# Shaping a minibinder for a Drosophila FLYWCH-type domain-containing protein

The target is a FLYWCH-type domain-containing protein from Drosophila.

Target sequence: MKRIRTTKTMEDIHYVRTPAGNSVLQCGDHRYLRNAAYKDKVYWKCSKWRKQCRARLITNTTSDGQTRYAVSGVHNHT

Starting minibinder: SKDTAVAKIAHEFIDQIKQNGGAAIANGNYSAEALAKKGMKYIKANGIDVSDDEDEYFDFIKFIIEVELAQS

In silico complex, binder last:
């Protein structure tokens, strides 16, 4: 069963800049690429999506400027 | 971008479902999988060509639906 949950702080995620200047999101041992934005939400997909990894992450920003995140799916790699 | 347009249309789709089918969603009659199948038809009807990456767009729409249903 897939589980989506909101974590209230940024303690487990941070942004990494690529040499090309794109933002990549690091959460634990996994990196996610920006997929799309909608209002206060940003959707991310695992960097290994071309290797059929289906894991995804959402971030959303609250009115006070804090970012929360939730993960879904299971990574097919280590 | 195309992915941003897809996200916008998918959100419109699920918002309409929530307004019209709240009891059916509460009873579990609409799974994210089933809604994603309907959402794909809605995306295509809105003129978005997903033929090159249909499985990827299906997973993306399904995730949007899961997020929105979890926040209900």
């Amino acid at each position: 069963m897939k589980r989506i949950r909101t974590t209230k702080t940024m303690e487990d995620i941070h942004y990494v800049r690529t040499p090309a200047g794109n933002s990549v999101l690091q959460c634990g041992d996994h990196r996610y690429l920006r997929n799309a934005a909608y209002k206060d939400k940003v959707y991310w997909k695992c960097s290994k999506w071309r290797k059929q990894c289906r894991a995804r992450l959402i971030t959303n920003t609250t009115s006070d400027g804090q970012t929360r995140y939730a993960v879904s799916g299971v990574h097919n790699h280590t | 971008s195309k992915d941003t347009a897809v996200a916008k249309i998918a959100h419109e789709f699920i918002d309409q479902i929530k307004q019209n089918g709240g009891a059916a969603i509460a009873n579990g009659n609409y799974s994210a999988e089933a809604l994603a199948k309907k959402g794909m038809k809605y995306i295509k009807a809105n003129g978005i060509d997903v033929s090159d990456d249909e499985d990827e767009y299906f997973d993306f729409i399904k995730f949007i639906i899961e997020v929105e249903l979890a926040q209900s």

All structures and binding effects here are computed predictions, not laboratory measurements.

## Round 1: F60Y/V67T

On binder helix 3, Phe60 rests against target Asn35, Ala36 and Tyr43, and Val67 against target Ile4 and Ile58. What happens when F60Y/V67T gives each a hydroxyl?

Result: The modelled interaction gets much weaker, and the start remains the incumbent. No reliable binding arrangement emerges. Burying polar groups may be costly, but neither swap can be blamed alone.

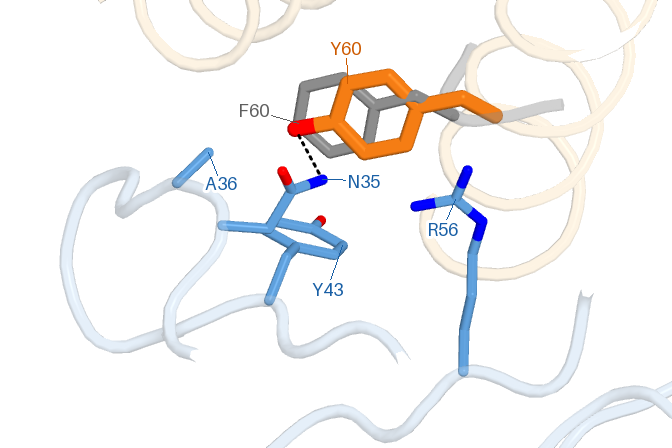
F60Y beside target Asn35, Ala36, Tyr43 and Arg56, with the old side chain gray, the new one orange and target residues blue. Here and below, any dashes link polar atoms that lie close in one sampled model; the discussion ignores those that don't recur across predictions.

## Round 2: V67I/E68L

Binder Val67 touches target Ile4 and Ile58, while its neighbor Glu68 forms a salt bridge with target Lys41. How does the greasier V67I/E68L fare?

Result: The modelled interaction weakens. Ile67 keeps the same partners, but Leu68 finds no lasting contact, so the lost charge pair is a likely cause.

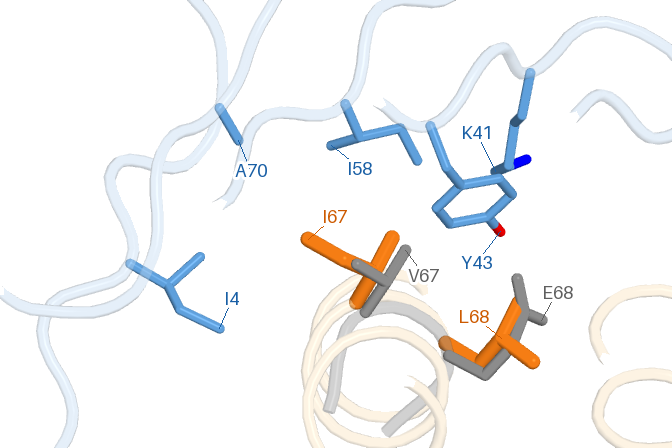
V67I/E68L with target Ile4, Lys41 and Ile58.

## Round 3: T4D/F63N

Thr4, on binder helix 1, grazes target Ala36 and Ala37. Phe63, on helix 3, nestles among target Ile4, Tyr43, Arg56, Leu57, Ile58 and Ser72. What does T4D/F63N do?

Result: Predicted binding is about unchanged, and the incumbent stays. Asp4 pairs with target Arg34 and hydrogen-bonds to the Ala37 backbone. Asn63 touches target Arg56 and hydrogen-bonds to Ser72. These polar gains may offset the lost aromatic packing.

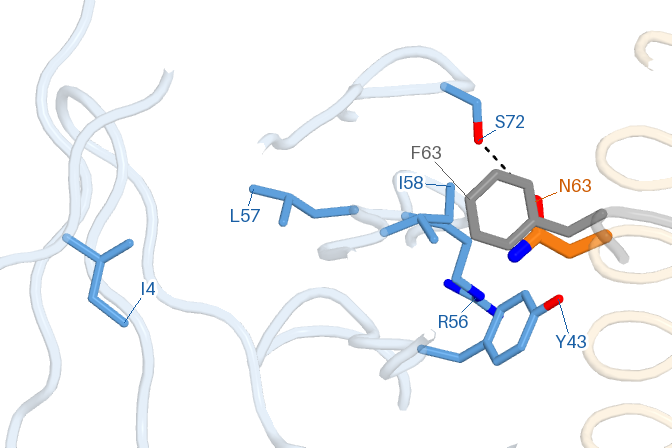
F63N among target Tyr43, Arg56, Ile58 and Ser72.

## Round 4: A7K/F60H

Ala7, on binder helix 1, just reaches target Ala36, part of the patch under binder Phe60. How does that patch take A7K/F60H?

Result: The modelled interaction is far weaker, with no dependable placement of the binder. Lysine may crowd the site, or histidine may be too polar for it.

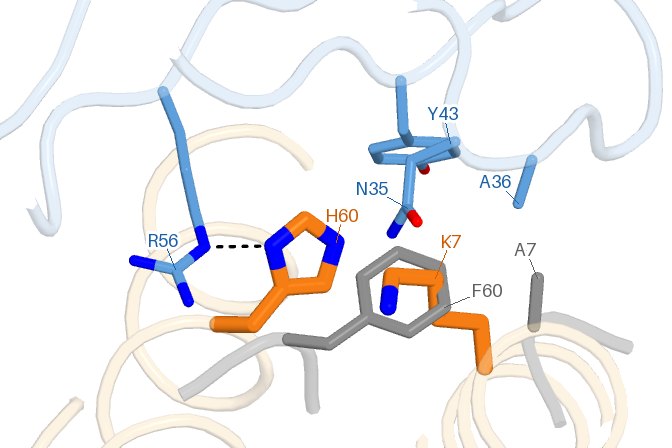
A7K/F60H near target Asn35, Ala36 and Tyr43.

## Round 5: K8Q/F63Y

Binder Lys8 lies along target Tyr38, and binder Phe63 covers the strands around target Tyr43 and Ile58. K8Q/F63Y removes a charge and adds a hydroxyl. Which way does it go?

Result: Toward a much weaker modelled interaction. Without a trustworthy structure the cause is uncertain, though the hydroxyl may lack room.

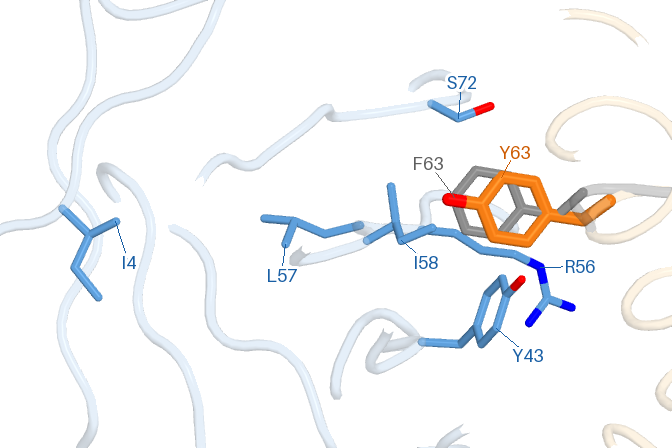
F63Y with target Tyr43, Arg56, Leu57 and Ile58.

## Round 6: F60K/E68V

Binder Phe60 leans on target Tyr43, and binder Glu68 pairs with target Lys41. What follows when F60K/E68V makes helix 3 more positive?

Result: The modelled interaction weakens sharply, and no convincing complex forms. This target face, rich in lysine and arginine, plausibly disfavors the shift in charge.

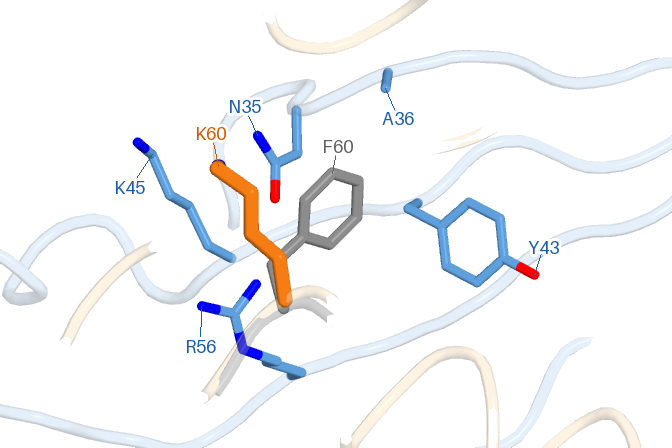
F60K laid onto the earlier design's pose, near target Tyr43, Lys45 and Arg56.

## Round 7: E56N/E66N

On binder helix 3, Glu56 bridges target Lys45 and Arg56 and touches Trp49. Binder Glu66 brushes target Lys2, Ile4 and Ser72. What if E56N/E66N neutralizes both?

Result: The modelled interaction gets weaker. The binder shifts, with Asn56 hydrogen-bonding to target Arg56 and Asn66 making a backbone hydrogen bond with target Arg5. These probably cannot replace the salt bridges.

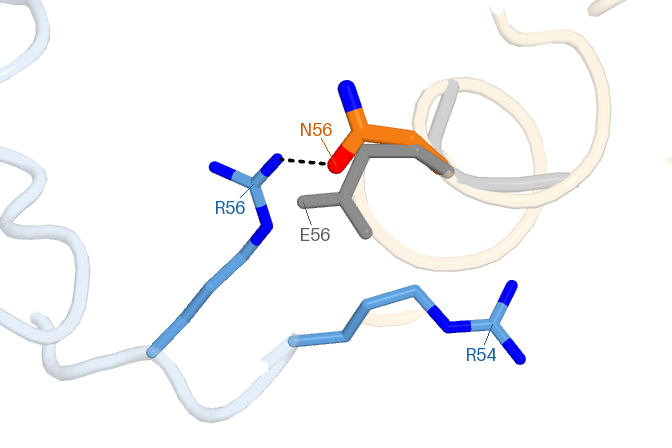
E56N by target Arg54 and Arg56, with the old binder laid onto the new pose.

## Round 8: F60H/E66Q/Q71N

Binder Phe60 covers target Asn35, Ala36 and Tyr43. Further along its helix, Glu66 skims target Lys2, Ile4 and Ser72, and Gln71 skims target Lys41. What comes of F60H/E66Q/Q71N?

Result: A weaker modelled interaction. His60 hydrogen-bonds to target Asn35 but gives up phenylalanine's packing, probably a poor trade. Gln66 stays peripheral, and Asn71 has no persistent partner.

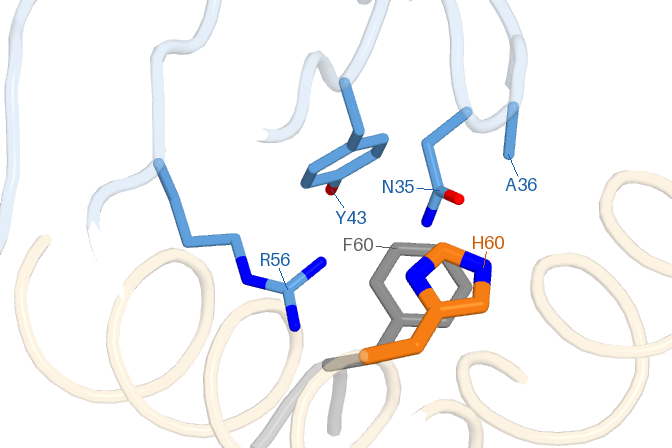
F60H beside target Asn35, Ala36 and Tyr43.

## Round 9: K8R/I64E

Binder Lys8 meets target Tyr38, while Ile64, on binder helix 3, presses against target Tyr43. Where does K8R/I64E lead?

Result: The modelled interaction becomes far weaker, leaving the binder's position uncertain. Arginine is a conservative swap, so suspicion falls on burying a carboxylate against the Tyr43 ring.

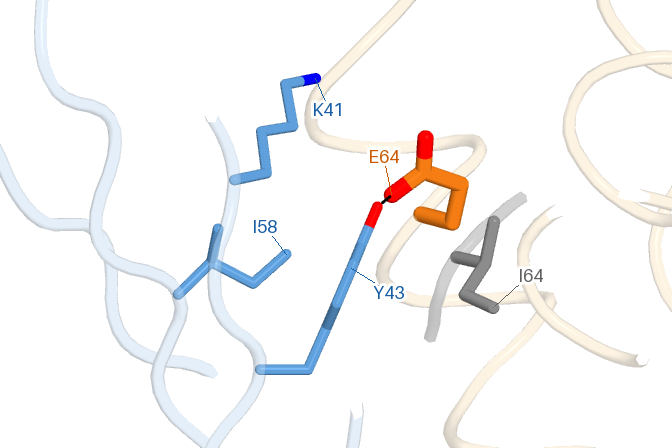
I64E with target Lys41, Tyr43 and Ile58.

## Round 10: D55N/F60K

Binder Asp55 lightly contacts target Arg54, and binder Phe60 sits over target Asn35, Ala36 and Tyr43. What would you expect from D55N/F60K?

Result: Predicted binding is much weaker. Lys60 hydrogen-bonds to target Asn35, Asn55 holds nothing steadily, and the binder moves, losing its Glu56 salt bridge to target Arg56. Replacing a ring with a positive charge probably unsettles the fit.

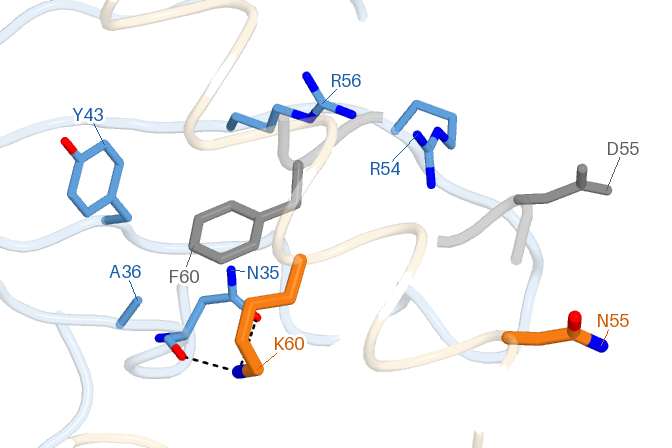
D55N/F60K near target Asn35, Tyr43 and Arg54.

## Round 11: D3A/D59S

Asp3, on binder helix 1, hydrogen-bonds to target Asn35. Asp59, on helix 3, lies against target Arg54 in a salt bridge. What does trimming both with D3A/D59S do?

Result: The modelled interaction gets stronger, and this design becomes the incumbent. Ala3 rests on target Asn35, while Ser59 still touches target Arg54 and hydrogen-bonds to Arg56. Binder Asp55 and Glu56 now pair with Arg54, perhaps covering for the removed acid, although Glu56 releases target Lys45.

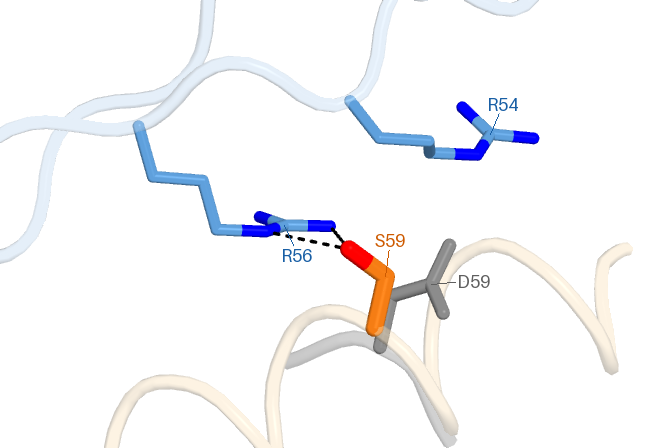
D59S with target Arg54 and Arg56.

## Round 12: H11P/F60L/F63A

His11, on binder helix 1, touches target Tyr38 and hydrogen-bonds to Tyr43. Binder Phe60 and Phe63 both contact target Tyr43 and Arg56, among others. How does H11P/F60L/F63A compare?

Result: The modelled interaction is weaker. Leu60 retains Tyr43 and Arg56, Ala63 keeps only Arg56, and Pro11 loses steady contact. Lost packing and proline's strain on a helix could both contribute.

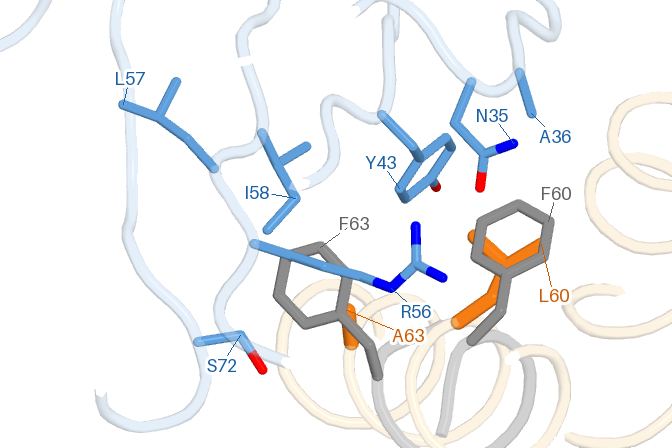
F60L/F63A among target Tyr43, Arg56 and Ile58.

## Round 13: T4D/E56D/F60L

In the incumbent, Thr4 grazes target Ala36 and Ala37, Glu56 engages target Trp49, Arg54 and Arg56, and Phe60 covers target Ala36, Tyr43 and Arg56. What about T4D/E56D/F60L?

Result: The modelled interaction strengthens, and all three swaps join the incumbent. Asp4 hydrogen-bonds to the target's Ala37 backbone. Asp56 bridges target Lys45 and Arg56 while keeping Trp49, which binder loop residue Asp53 now touches too. Leu60 fits against target Asn35 and Tyr43, suggesting that a ring is not essential. The credit cannot be divided among the swaps.

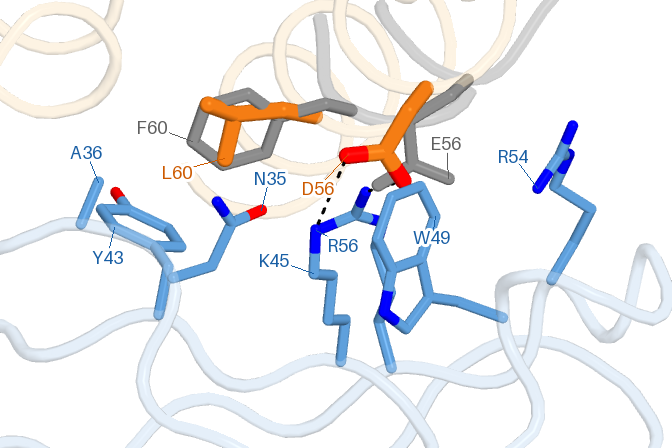
E56D/F60L with target Asn35, Tyr43, Lys45, Trp49 and Arg56.

## Round 14: Q16L/I65V

Neither Gln16, on binder helix 1, nor Ile65, on helix 3, consistently touches the target. Does Q16L/I65V matter?

Result: The modelled interaction holds roughly level, and the incumbent stays. Neither new side chain engages the target, which probably explains the indifference.

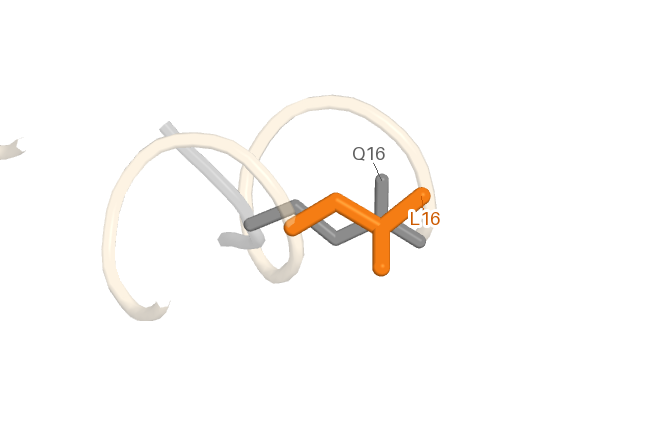
Q16L, with no target residue near enough to draw.

## Round 15: A7W/S59D/Q71Y

Binder Ala7 skims target Ala36 and Ala37, Ser59 hydrogen-bonds to target Arg56, and Gln71 brushes target Lys41. What do the added bulk and charge of A7W/S59D/Q71Y bring?

Result: A far weaker modelled interaction. Trp7 spreads over target Ala36, Ala37, Tyr38, Lys41, Tyr43 and Ile58, Asp59 pairs with target Arg54, and Tyr71 finds no stable partner. Binder His11 loses its hydrogen bond to Tyr43, Asp53 leaves target Trp49, and Asp56 loses its bridge to target Lys45. Tryptophan may displace more useful contacts than it adds.

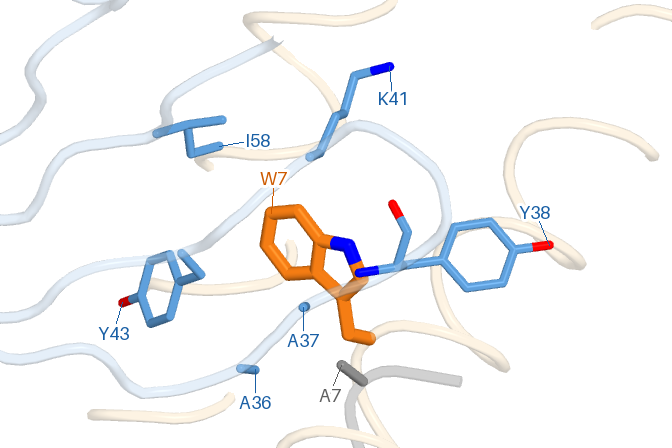
A7W among target Ala36, Tyr38, Tyr43 and Ile58.

## Round 16: A3G/D56Q/L60M

Binder Ala3 just reaches target Asn35 and Ala36, Asp56 holds target Lys45, Trp49 and Arg56, and Leu60 meets target Asn35 and Tyr43. How does A3G/D56Q/L60M fare?

Result: The modelled interaction weakens. Gly3 remains marginal, Gln56 keeps only Trp49, and Met60 only Asn35. The missing salt bridges and Tyr43 packing are likely reasons.

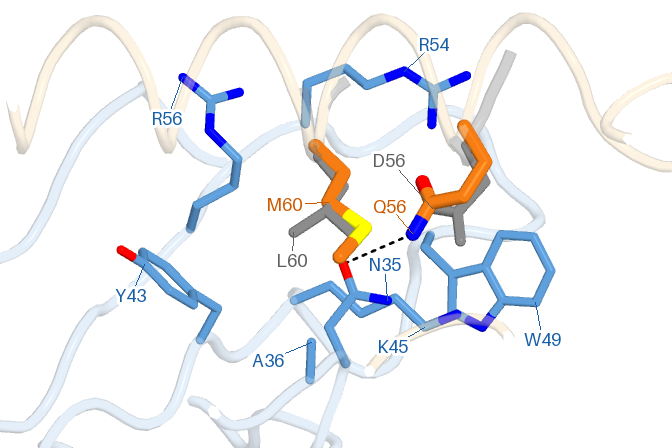
D56Q/L60M near target Asn35, Tyr43, Lys45 and Trp49.

## What the target wants

The best design comes from round 13. It carries D3A/T4D/E56D/D59S/F60L, has a confidently modelled interface, and is predicted to interact far more strongly than the start.

Final sequence: SKADAVAKIAHEFIDQIKQNGGAAIANGNYSAEALAKKGMKYIKANGIDVSDDEDDYFSLIKFIIEVELAQS

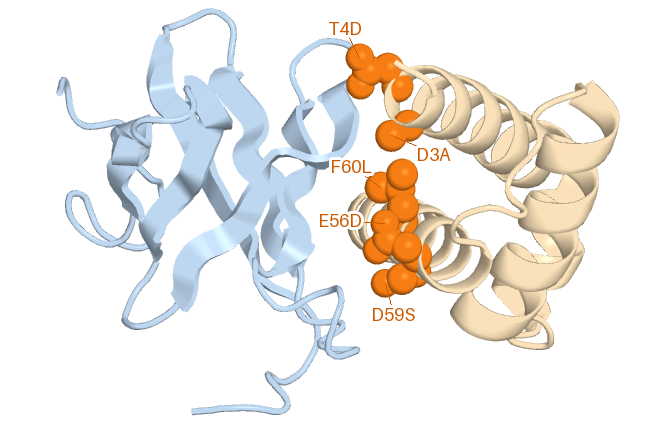
The whole final complex, target pale blue and binder pale orange, with side chains that differ from the start as orange spheres.

The predictions favor a hydrophobic face on binder helix 3, with Leu60, Phe63, Ile64 and Val67 covering the target strands around Tyr43 and Ile58. Polar binder residues flank it: an acid at 56 for target Lys45 and Arg56, Ser59 for target Arg56, Glu66 for target Ser72, and Glu68 for target Lys41. From helix 1, Asp4 reaches the target's Ala37 backbone, Lys8 and His11 rest on target Tyr38, and His11 hydrogen-bonds to target Tyr43.

Because swaps always come in groups, each warning is an inference. The predictions disfavor polar or positive side chains at binder position 60, an acid at 64, great bulk at 7, and neutralizing 56 or 68. At 63, designs with tyrosine or alanine fare worse, while asparagine is tolerated alongside T4D. Although the target face is positive, the placement of acids appears to matter more than their number.